The starting design was an antibody Fv modelled against the KH type-2 domain of small ribosomal subunit protein uS3 from Rickettsia bellii. All structures and binding effects described here were computed, and experiments might show something different.

Target sequence: IRELVNKSFTQAQVSRILIERPSNKSIIININAKKPNIIIGKNGSEIDKLKKAIEKMTSLSEVYINIHEVR

Starting design: VH: EVQLVESGGGLVKPGGSLRLSCAASGFTFSINYMHWVRQTPEKRLEWVATIDPSGSETYFPDSVKGRFTISRDNAKNSLYLQMNSLRAEDTAVYYCARGGPGMNNPRYFYLDVWGQGTTVTVSS VL: DIVMTQTPLSLSVTPGQPASISCKSSQRLLDDFGVNLLNWYLQKPGQSPQLLIYYASNRDSGVPDRFSGSGSGTDFTLKISRVEAEDVGVYYCMQTVQLPATFGGGTKVEIK

Here is the predicted structure of the unmutated complex.
């Protein structure tokens, strides 16, 4: 997951990735980035693609991605 | 199966109080923003309240602020709406709704699961 | 408060024909990150509302691809490419860019 995010969004200047497992069917990906718009994409198009990629990779039904802007 | 089930609606006189409950199942309740939305007899939808996953941040429109309180019990997978000083204009079907995954900002919510609703009637 | 205006108020459609619903906001719904904070819901007769489209153009899981959302800023459209009997109900748009979140007045879609 860390490799996927870092490879996909190098221009976003990601500084931190925190991964949490609140339950056996859920995962939370917390991403700190200077340019969150690159990870989010137009109308959330890029973050939806990332969510789907993580769903496929992990086979988890509850994938949540939180983006935090860092200055 | 993801479900939200509201309860606690009924008939109450103006100035009275009522507490609504919402039982959640089939998903990890503790990580979602949760909301209350009401539908008036004229079929207008009105946002009523939002609470963050931890229960520490709450949000209300001016029409109910100071009269309504939203709370949650993550150990019981339950959401609550305490309604005080009820008025005739509070008559509505009250829906419990789950916020979709988003950034740590309540302005990115979309209501991806709704309960069946519970009816509140405020009348003399 | 942001006023959400839907047109038409009602729409009667022959099965298999397209339908289009407009939602206009009194202020821009596009945020600083390029997200239009505009969602669409359908309330079928006797049911609770259900999510159709989030962030102007994204279909929720399980929503048929005959539904599409478009628009940006203040002007948004929901299109149904071929209306089916199960699409009957009231369609609502909602903005969340500014609290209080506000809904449009609804558009009733019926079959001729």
């Amino acid at each position: 997951i860390r490799e996927l995010v870092n490879k996909s969004f190098t221009q976003a200047q990601v500084s931190r990735i925190l991964i949490e497992r609140p339950s056996n069917k859920s995962i939370i990906i917390n991403i700190n980035a200077k340019k969150p718009n690159i990870i989010i994409g137009k109308n959330g198009s890029e973050i939806d693609k990332l969510k789907k990629a993580i769903e496929k990779m992990t086979s988890l039904s509850e994938v949540y991605i939180n983006i935090h802007e860092v200055r | 199966e993801v479900q939200l089930v509201e309860s606690g609606g009924g008939l109450v006189k103006p100035g009275g109080s009522l507490r609504l409950s919402c039982a959640a199942s089939g998903f990890t309740f503790s990580i979602n923003y949760m909301h209350w939305v009401r539908q008036t007899p004229e079929k207008r939808l009105e946002w009523v309240a939002t609470i963050d996953p931890s229960g520490s941040e709450t949000y209300f429109p001016d029409s109910v602020k100071g009269r309504f309180t939203i709370s949650r019990d993550n150990a019981k997978n339950s959401l609550y709406l305490q309604m005080n000083s009820l008025r005739a204009e509070d008559t509505a079907v009250y829906y419990c709704a789950r916020g979709g995954p988003g950034m740590n900002n309540p302005r990115y919510f979309y209501l991806d699961v709704w309960g069946q609703g519970t009816t509140v009637t405020v009348s003399s | 408060d942001i006023v959400m205006t839907q047109t038409p108020l009602s729409l009667s459609v022959t099965p298999g024909q397209p339908a289009s619903i407009s939602c206009k906001s009194s202020q821009r719904l596009l945020d600083d990150f390029g997200v239009n904070l505009l969602n669409w819901y359908l309330q079928k007769p006797g049911q609770s509302p259900q999510l159709l489209i989030y962030y102007a153009s994204n279909r929720d899981s399980g929503v048929p691809d005959r539904f599409s959302g478009s628009g940006s800023g203040t002007d948004f459209t929901l299109k149904i490419s071929r209306v089916e009997a199960e699409d009957v109900g009231v369609y609502y748009c909602m903005q969340t860019v500014q609290l209080p979140a506000t809904f449009g007045g609804g558009t009733k879609v019926e079959i001729k």

Residues are numbered sequentially along each chain, not by an antibody scheme. Binder residues carry a VH or VL label, and unlabelled residues belong to the target.

CDR-H1 lay against the target's strands and an adjoining loop, with VH T28 hydrogen bonding to S23 and E62, and VH I31 touching P22, I28 and Y64. In CDR-H3, VH P101 rested on Y64, VH M103 on I40 and I67, and VH N104 on H68. VL F33 covered P36, N37, I40 and E69, while the framework residue VL Y54 hydrogen bonded to D48. Several residues from CDR-L1 and CDR-L2 surrounded the target's loop residue N43.

The first variant, VH N104Y, was predicted to enhance affinity. The asparagine had hydrogen bonded to H68, whereas the tyrosine lay against I40 and I67, and VH M103 gave up its own contact with I40. Covering these isoleucines with a broad ring was probably worth more than the polar contact it replaced. This variant became the working design.

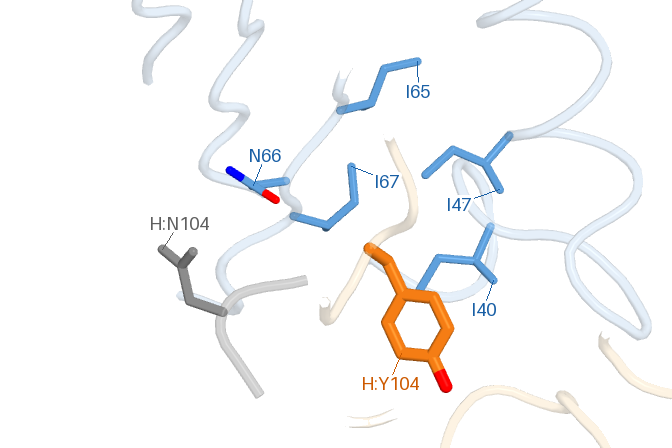
VH N104Y near target I40, I47 and I67, with the old binder laid onto the new pose, the old side chain gray, the new one orange and target residues blue. In every panel, a dashed line is a polar contact in that particular model; the description keeps to bonds found in a majority of the models.

When VH T28S+I31L+N32R+N105D was introduced, predicted binding was essentially unchanged. The serine kept threonine's hydrogen bonding to E62 but not to S23, the leucine still met P22 and Y64, and the arginine engaged Y64 much as asparagine had. VH position 105 made no lasting contact either way. The substitutions were not kept.

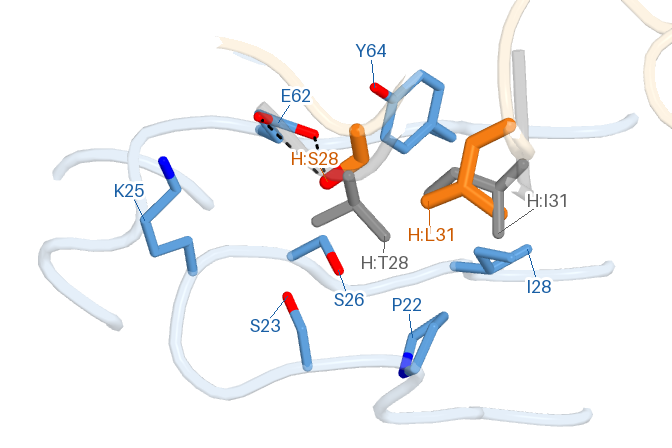
VH I31L and T28S with target residues including P22, S23, E62 and Y64.

VH G102H kept modelled binding steady. The glycine had only grazed K51, V63, Y64 and I65, and the histidine likewise only brushed I65 and N66. VH M103 gained contact with I40 and a backbone hydrogen bond to I67, while VH P101 lost Y64. The polar ring apparently found little to hold, and the working design retained glycine.

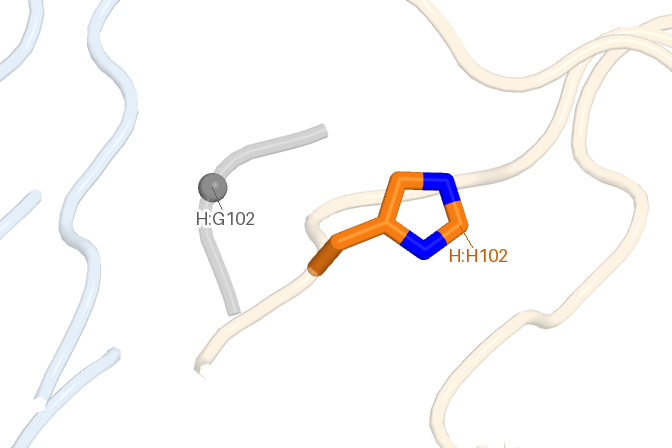
VH G102H, with the old binder laid onto the new pose and no target residue close enough to draw.

The prediction for VH N32L with VL N36H+S57H+N58R was a large loss of affinity. VH N32 had hydrogen bonded to Y64, and each of the replaced VL residues to N43. The variant could not be placed reliably on the target, so its new contacts were unknown. Crowding N43 with larger side chains was a plausible cause, though no single substitution could be blamed.

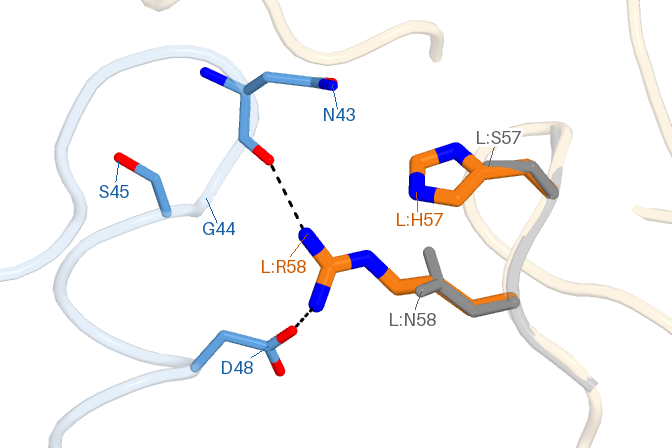
VL N58R and S57H near target N43, G44, S45 and D48, with the old binder laid onto the new pose.

When VH M103Y was made in the working design, computed binding stayed about the same. Tyrosine preserved methionine's contact with I47 and added a hydrogen bond to D48. Next door, VH Y104 picked up H68 and hydrogen bonding to E69, while VL F33 lost N37. The added polar contacts brought no net benefit, perhaps because they replaced bonds to water, and methionine stayed.

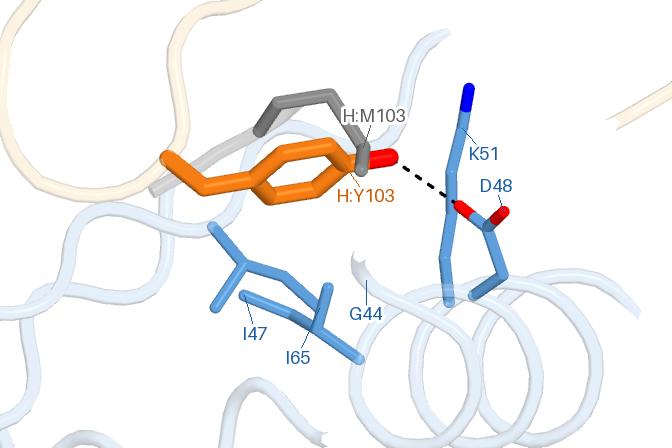
VH M103Y with target G44, I47, D48, K51 and I65.

VL V35I sharply lowered predicted binding. Valine had sat against N43, between VL G34 and VL N36, which both hydrogen bonded to that residue. Isoleucine is only one methylene larger, yet no trustworthy bound arrangement emerged. This suggested little spare room beside N43, although there were no new contacts to confirm it.

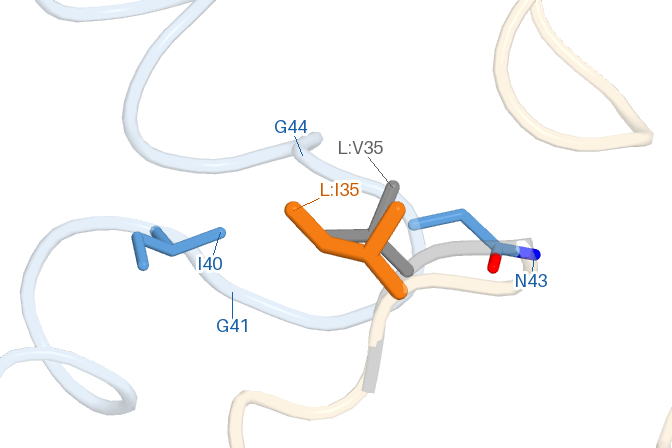
VL V35I with target I40, G41, N43 and G44.

VH P101Y+Y104H with VL G34E+N36S was predicted to be strongly affinity-reducing. The VH substitutions replaced the proline lying against K51 and Y64 and the tyrosine covering I40 and I67. The VL substitutions altered hydrogen-bonding partners of N43. Replacing proline and glycine can reshape a loop, but with the binding geometry uncertain, the cause stayed open.

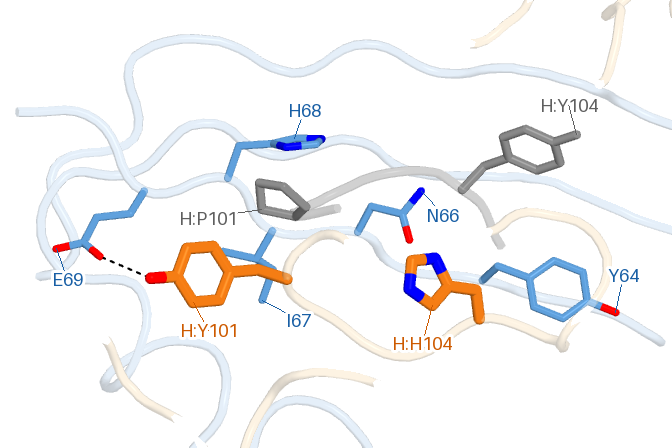
VH P101Y and Y104H near target Y64, I67, H68 and E69, with the old binder laid onto the new pose.

When VL F33R+V35Q+A56Y+S57Y was introduced, modelled binding was greatly weakened. The phenylalanine had covered P36, N37 and I40, while the other positions lay around N43, the serine hydrogen bonding to it and the alanine just within reach. No dependable pose came out. Either putting a charge in place of the ring or adding bulk around N43 could have been responsible. The working design still carried only VH N104Y.

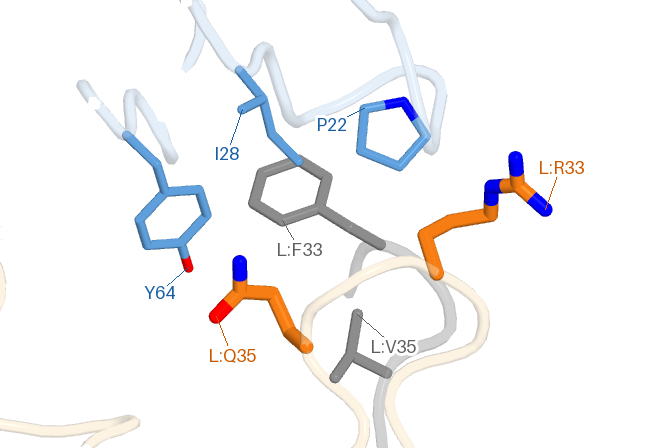
VL F33R and V35Q with target P22, I28 and Y64, the old binder laid onto the new pose.

VH T28S+N32R+G102F with VL F33Y raised predicted binding. Where VH G102 had hardly reached the target, phenylalanine settled against I47, D48 and K51 on a helix and I65 on a strand. VH P101 and VH M103 gained backbone hydrogen bonds to the backbone of I65, the kind of pairing that joins neighbouring strands.

VL Y33 stayed on P36 and N37 and added a hydrogen bond to E69, which a phenylalanine side chain cannot make. VH S28 bonded to S26 and E62 in place of S23 and E62, VH R32 touched Y64 without the earlier hydrogen bond, and VL S57 lost its bond to N43. This comparison could not divide the credit, and all four substitutions entered the working design.

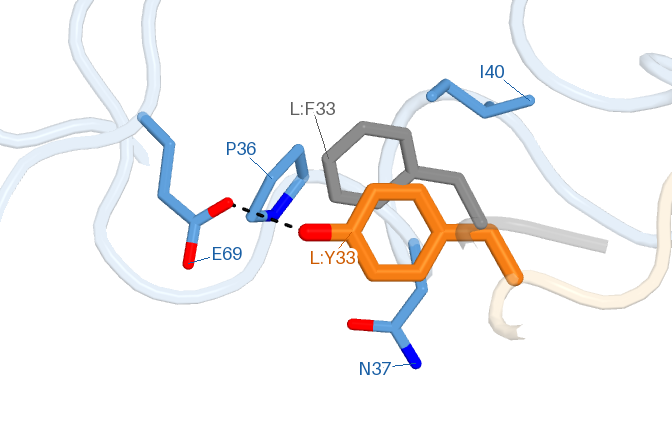
VL F33Y with target P36, N37, I40 and E69.

For VH P101E+M103L with VL Y33S+N36S, the prediction was a steep drop in affinity. VH P101 and VH M103 had paired with the target's backbone at I65, and the methionine also at I67. VL Y33 had bonded to E69 and VL N36 to N43. The variant had no convincing placement, perhaps because several parts of the interface were disturbed at once.

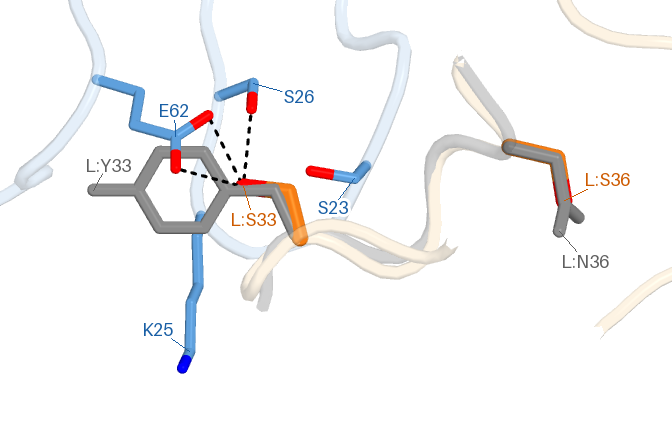
VL Y33S and N36S with target S23, K25, S26 and E62, the old binder laid onto the new pose.

When VH G26I+F27Y+Y104R and VL G34N were introduced together, expected binding was much weaker. VH G26 and VH F27 had only skimmed E62, but VH Y104 had covered P36, I40 and I67 and bonded to E69, and VL G34 had paired with the backbone of N43. The new pose was too uncertain to interpret. Arginine on a nonpolar patch and the loss of a flexible glycine were both reasonable suspects.

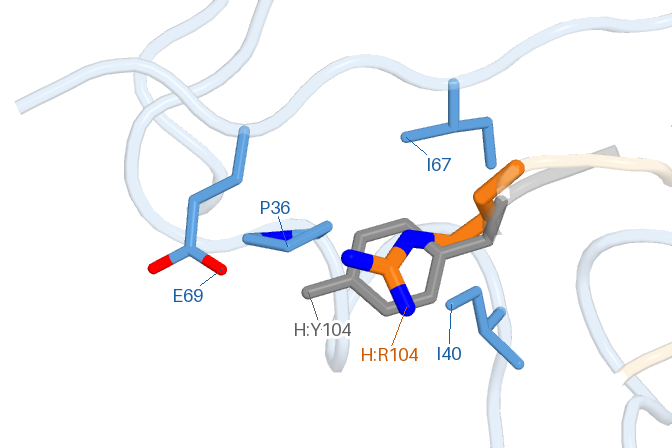
VH Y104R with target P36, I40, I67 and E69.

VH N105D on its own lowered computed binding. Neither asparagine nor aspartate held a steady contact with the target, and elsewhere VH M103 lost touch with N66. The contacts did not really explain the result, and the substitution was dropped.

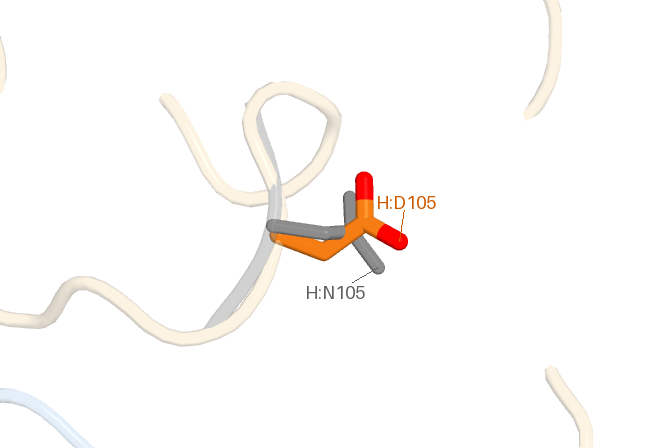
VH N105D, with no target residue close enough to draw.

VH Y108V was predicted to reduce affinity. The tyrosine had reached I40, which the shorter valine did not, and VH Y104 also lost its contacts with P36, I67 and E69. The large ring may therefore have helped brace CDR-H3 as well as touching the target, and it stayed in the working design.

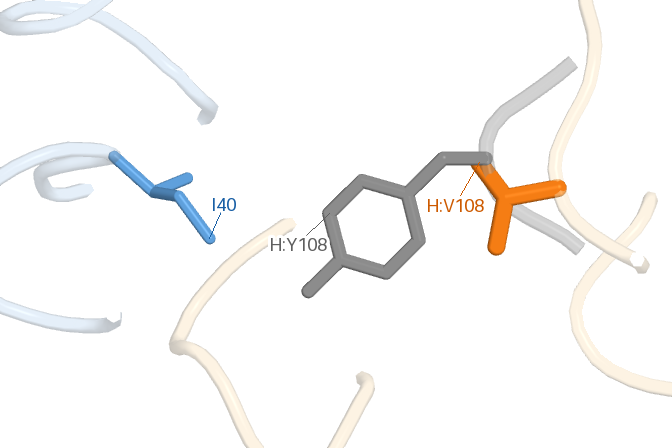
VH Y108V with target I40.

When VH Y104I was introduced, predicted binding improved. Isoleucine kept the contacts with I40 and I67 while giving up tyrosine's contact with P36 and its hydrogen bond to E69. VL Y33 now leaned on E69, and VH Y108 no longer touched I40. Taken with the earlier move away from asparagine, this suggested that a nonpolar fit mattered more here than hydrogen bonding or an aromatic ring. VH I104 was carried forward.

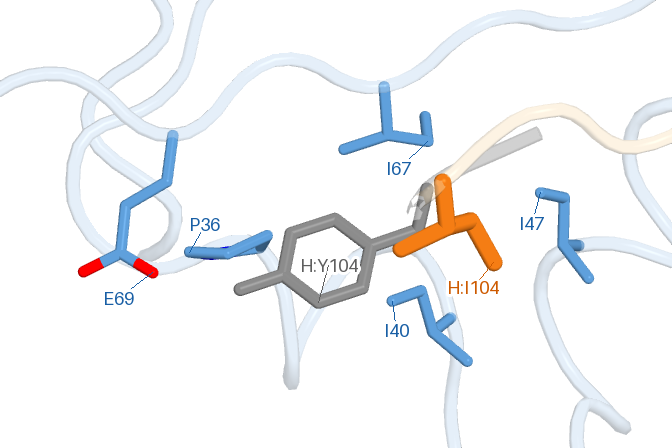
VH Y104I with target P36, I40, I47, I67 and E69.

In this new background, VH N105D lowered modelled binding. The position again had no stable contact before or after, but VH R32 lost a hydrogen bond it had been making to Y64, and VL Y33 no longer lay against E69. An indirect effect of the negative charge on the loop was possible, although the earlier neutral combination containing this substitution suggested that its cost depended on context.

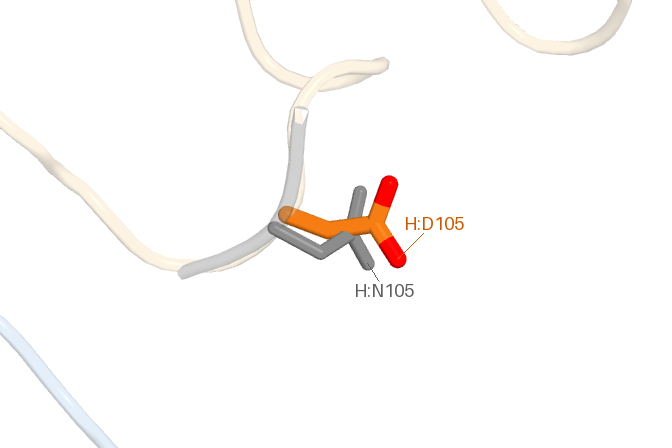
VH N105D in the design carrying VH I104, with no target residue near enough to show.

The reversion VH F102G was predicted to be strongly affinity-reducing. Removing the ring gave up the packing against I47, D48, K51 and I65, leaving only glancing contact with Y64, I65 and N66. VH M103 picked up I40 and I47, while VH I31 and VH R32 both came away from Y64. This variant isolated one member of the earlier group of four and showed how much the working design relied on it, probably to fill the space between helix and strand.

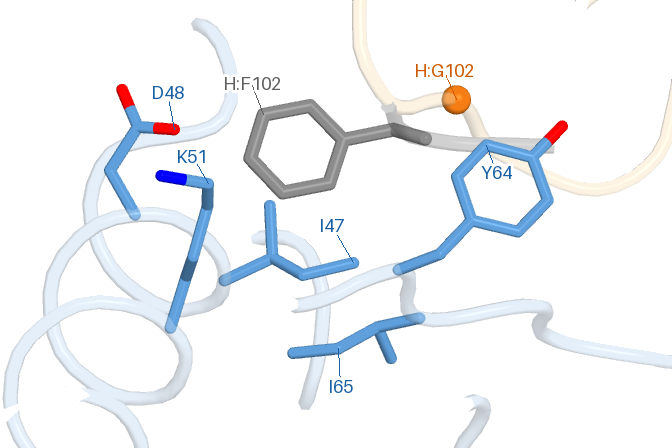
VH F102G with target I47, D48, K51, Y64 and I65.

When VL Y33K+V35G+Y54R+A56T was introduced, computed binding was weakened. The lysine left tyrosine's site on P36, N37, I40 and E69 for I38 and the backbone of K42. The glycine bonded to the backbone of N43 where valine had rested against that residue, the threonine met N43 more fully than alanine had, and the arginine turned a hydrogen bond to D48 into a salt bridge. Meanwhile, CDR-H1 lost its hydrogen bonds to E62 and Y64. The new contacts apparently did not repay the losses, and the variant was set aside.

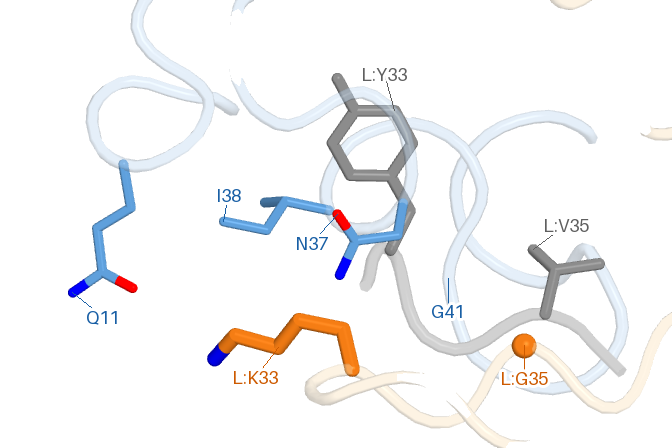
VL Y33K and V35G near target N37, I38 and G41, with the old binder laid onto the new pose.

The best design overall carried VH T28S+N32R+G102F+N104I and VL F33Y. It was predicted to bind far better than the starting design, with moderate confidence in the modelled interface.

Final design: VH: EVQLVESGGGLVKPGGSLRLSCAASGFSFSIRYMHWVRQTPEKRLEWVATIDPSGSETYFPDSVKGRFTISRDNAKNSLYLQMNSLRAEDTAVYYCARGGPFMINPRYFYLDVWGQGTTVTVSS VL: DIVMTQTPLSLSVTPGQPASISCKSSQRLLDDYGVNLLNWYLQKPGQSPQLLIYYASNRDSGVPDRFSGSGSGTDFTLKISRVEAEDVGVYYCMQTVQLPATFGGGTKVEIK

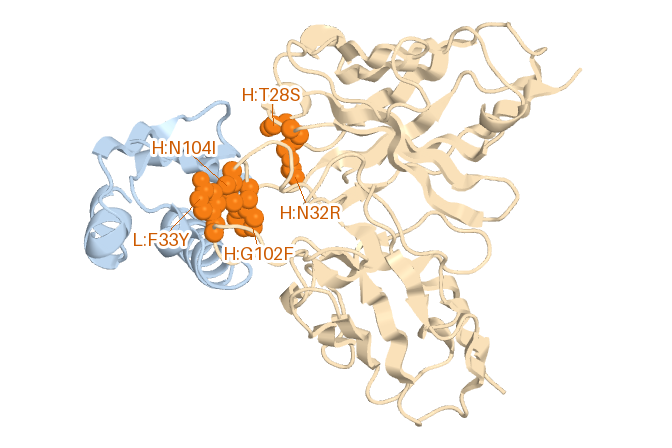
The whole final complex, with the target pale blue, the binder pale orange and the side chains that differ from the start as orange spheres.

Against this target, the predictions favored a CDR-H3 that combined backbone pairing with well-placed nonpolar side chains. VH P101 and VH M103 ran along the strand at I65 and I67. Phenylalanine at VH 102 spanned I47, D48, K51 and I65, where glycine and histidine made little contact. At VH 104, facing I40 and I67, isoleucine was preferred to tyrosine, and tyrosine to asparagine. These two positions had the clearest support from single substitutions.

Around that core, the favored design kept an aromatic ring at VL 33 over P36, N37 and I40, with a hydroxyl available for E69. It also had a small hydroxyl side chain at VH 28 for E62, VH I31 and VH R32 against Y64, and VL Y54 on D48, although none of these was tested alone. The target's N43 was held by VL G34, V35, N36, Y55 and N58, and every variant that altered this cluster fared worse.

The predictions therefore argued for leaving the residues around N43 as they were, and especially against extra bulk at VL 35. They also disfavored aspartate at VH 105 and shrinking VH Y108 to valine, even though those positions had little direct contact with the target. An added hydrogen bond or salt bridge was no guarantee of better predicted binding, and the clearest gains came from fitting nonpolar side chains to the target's isoleucines.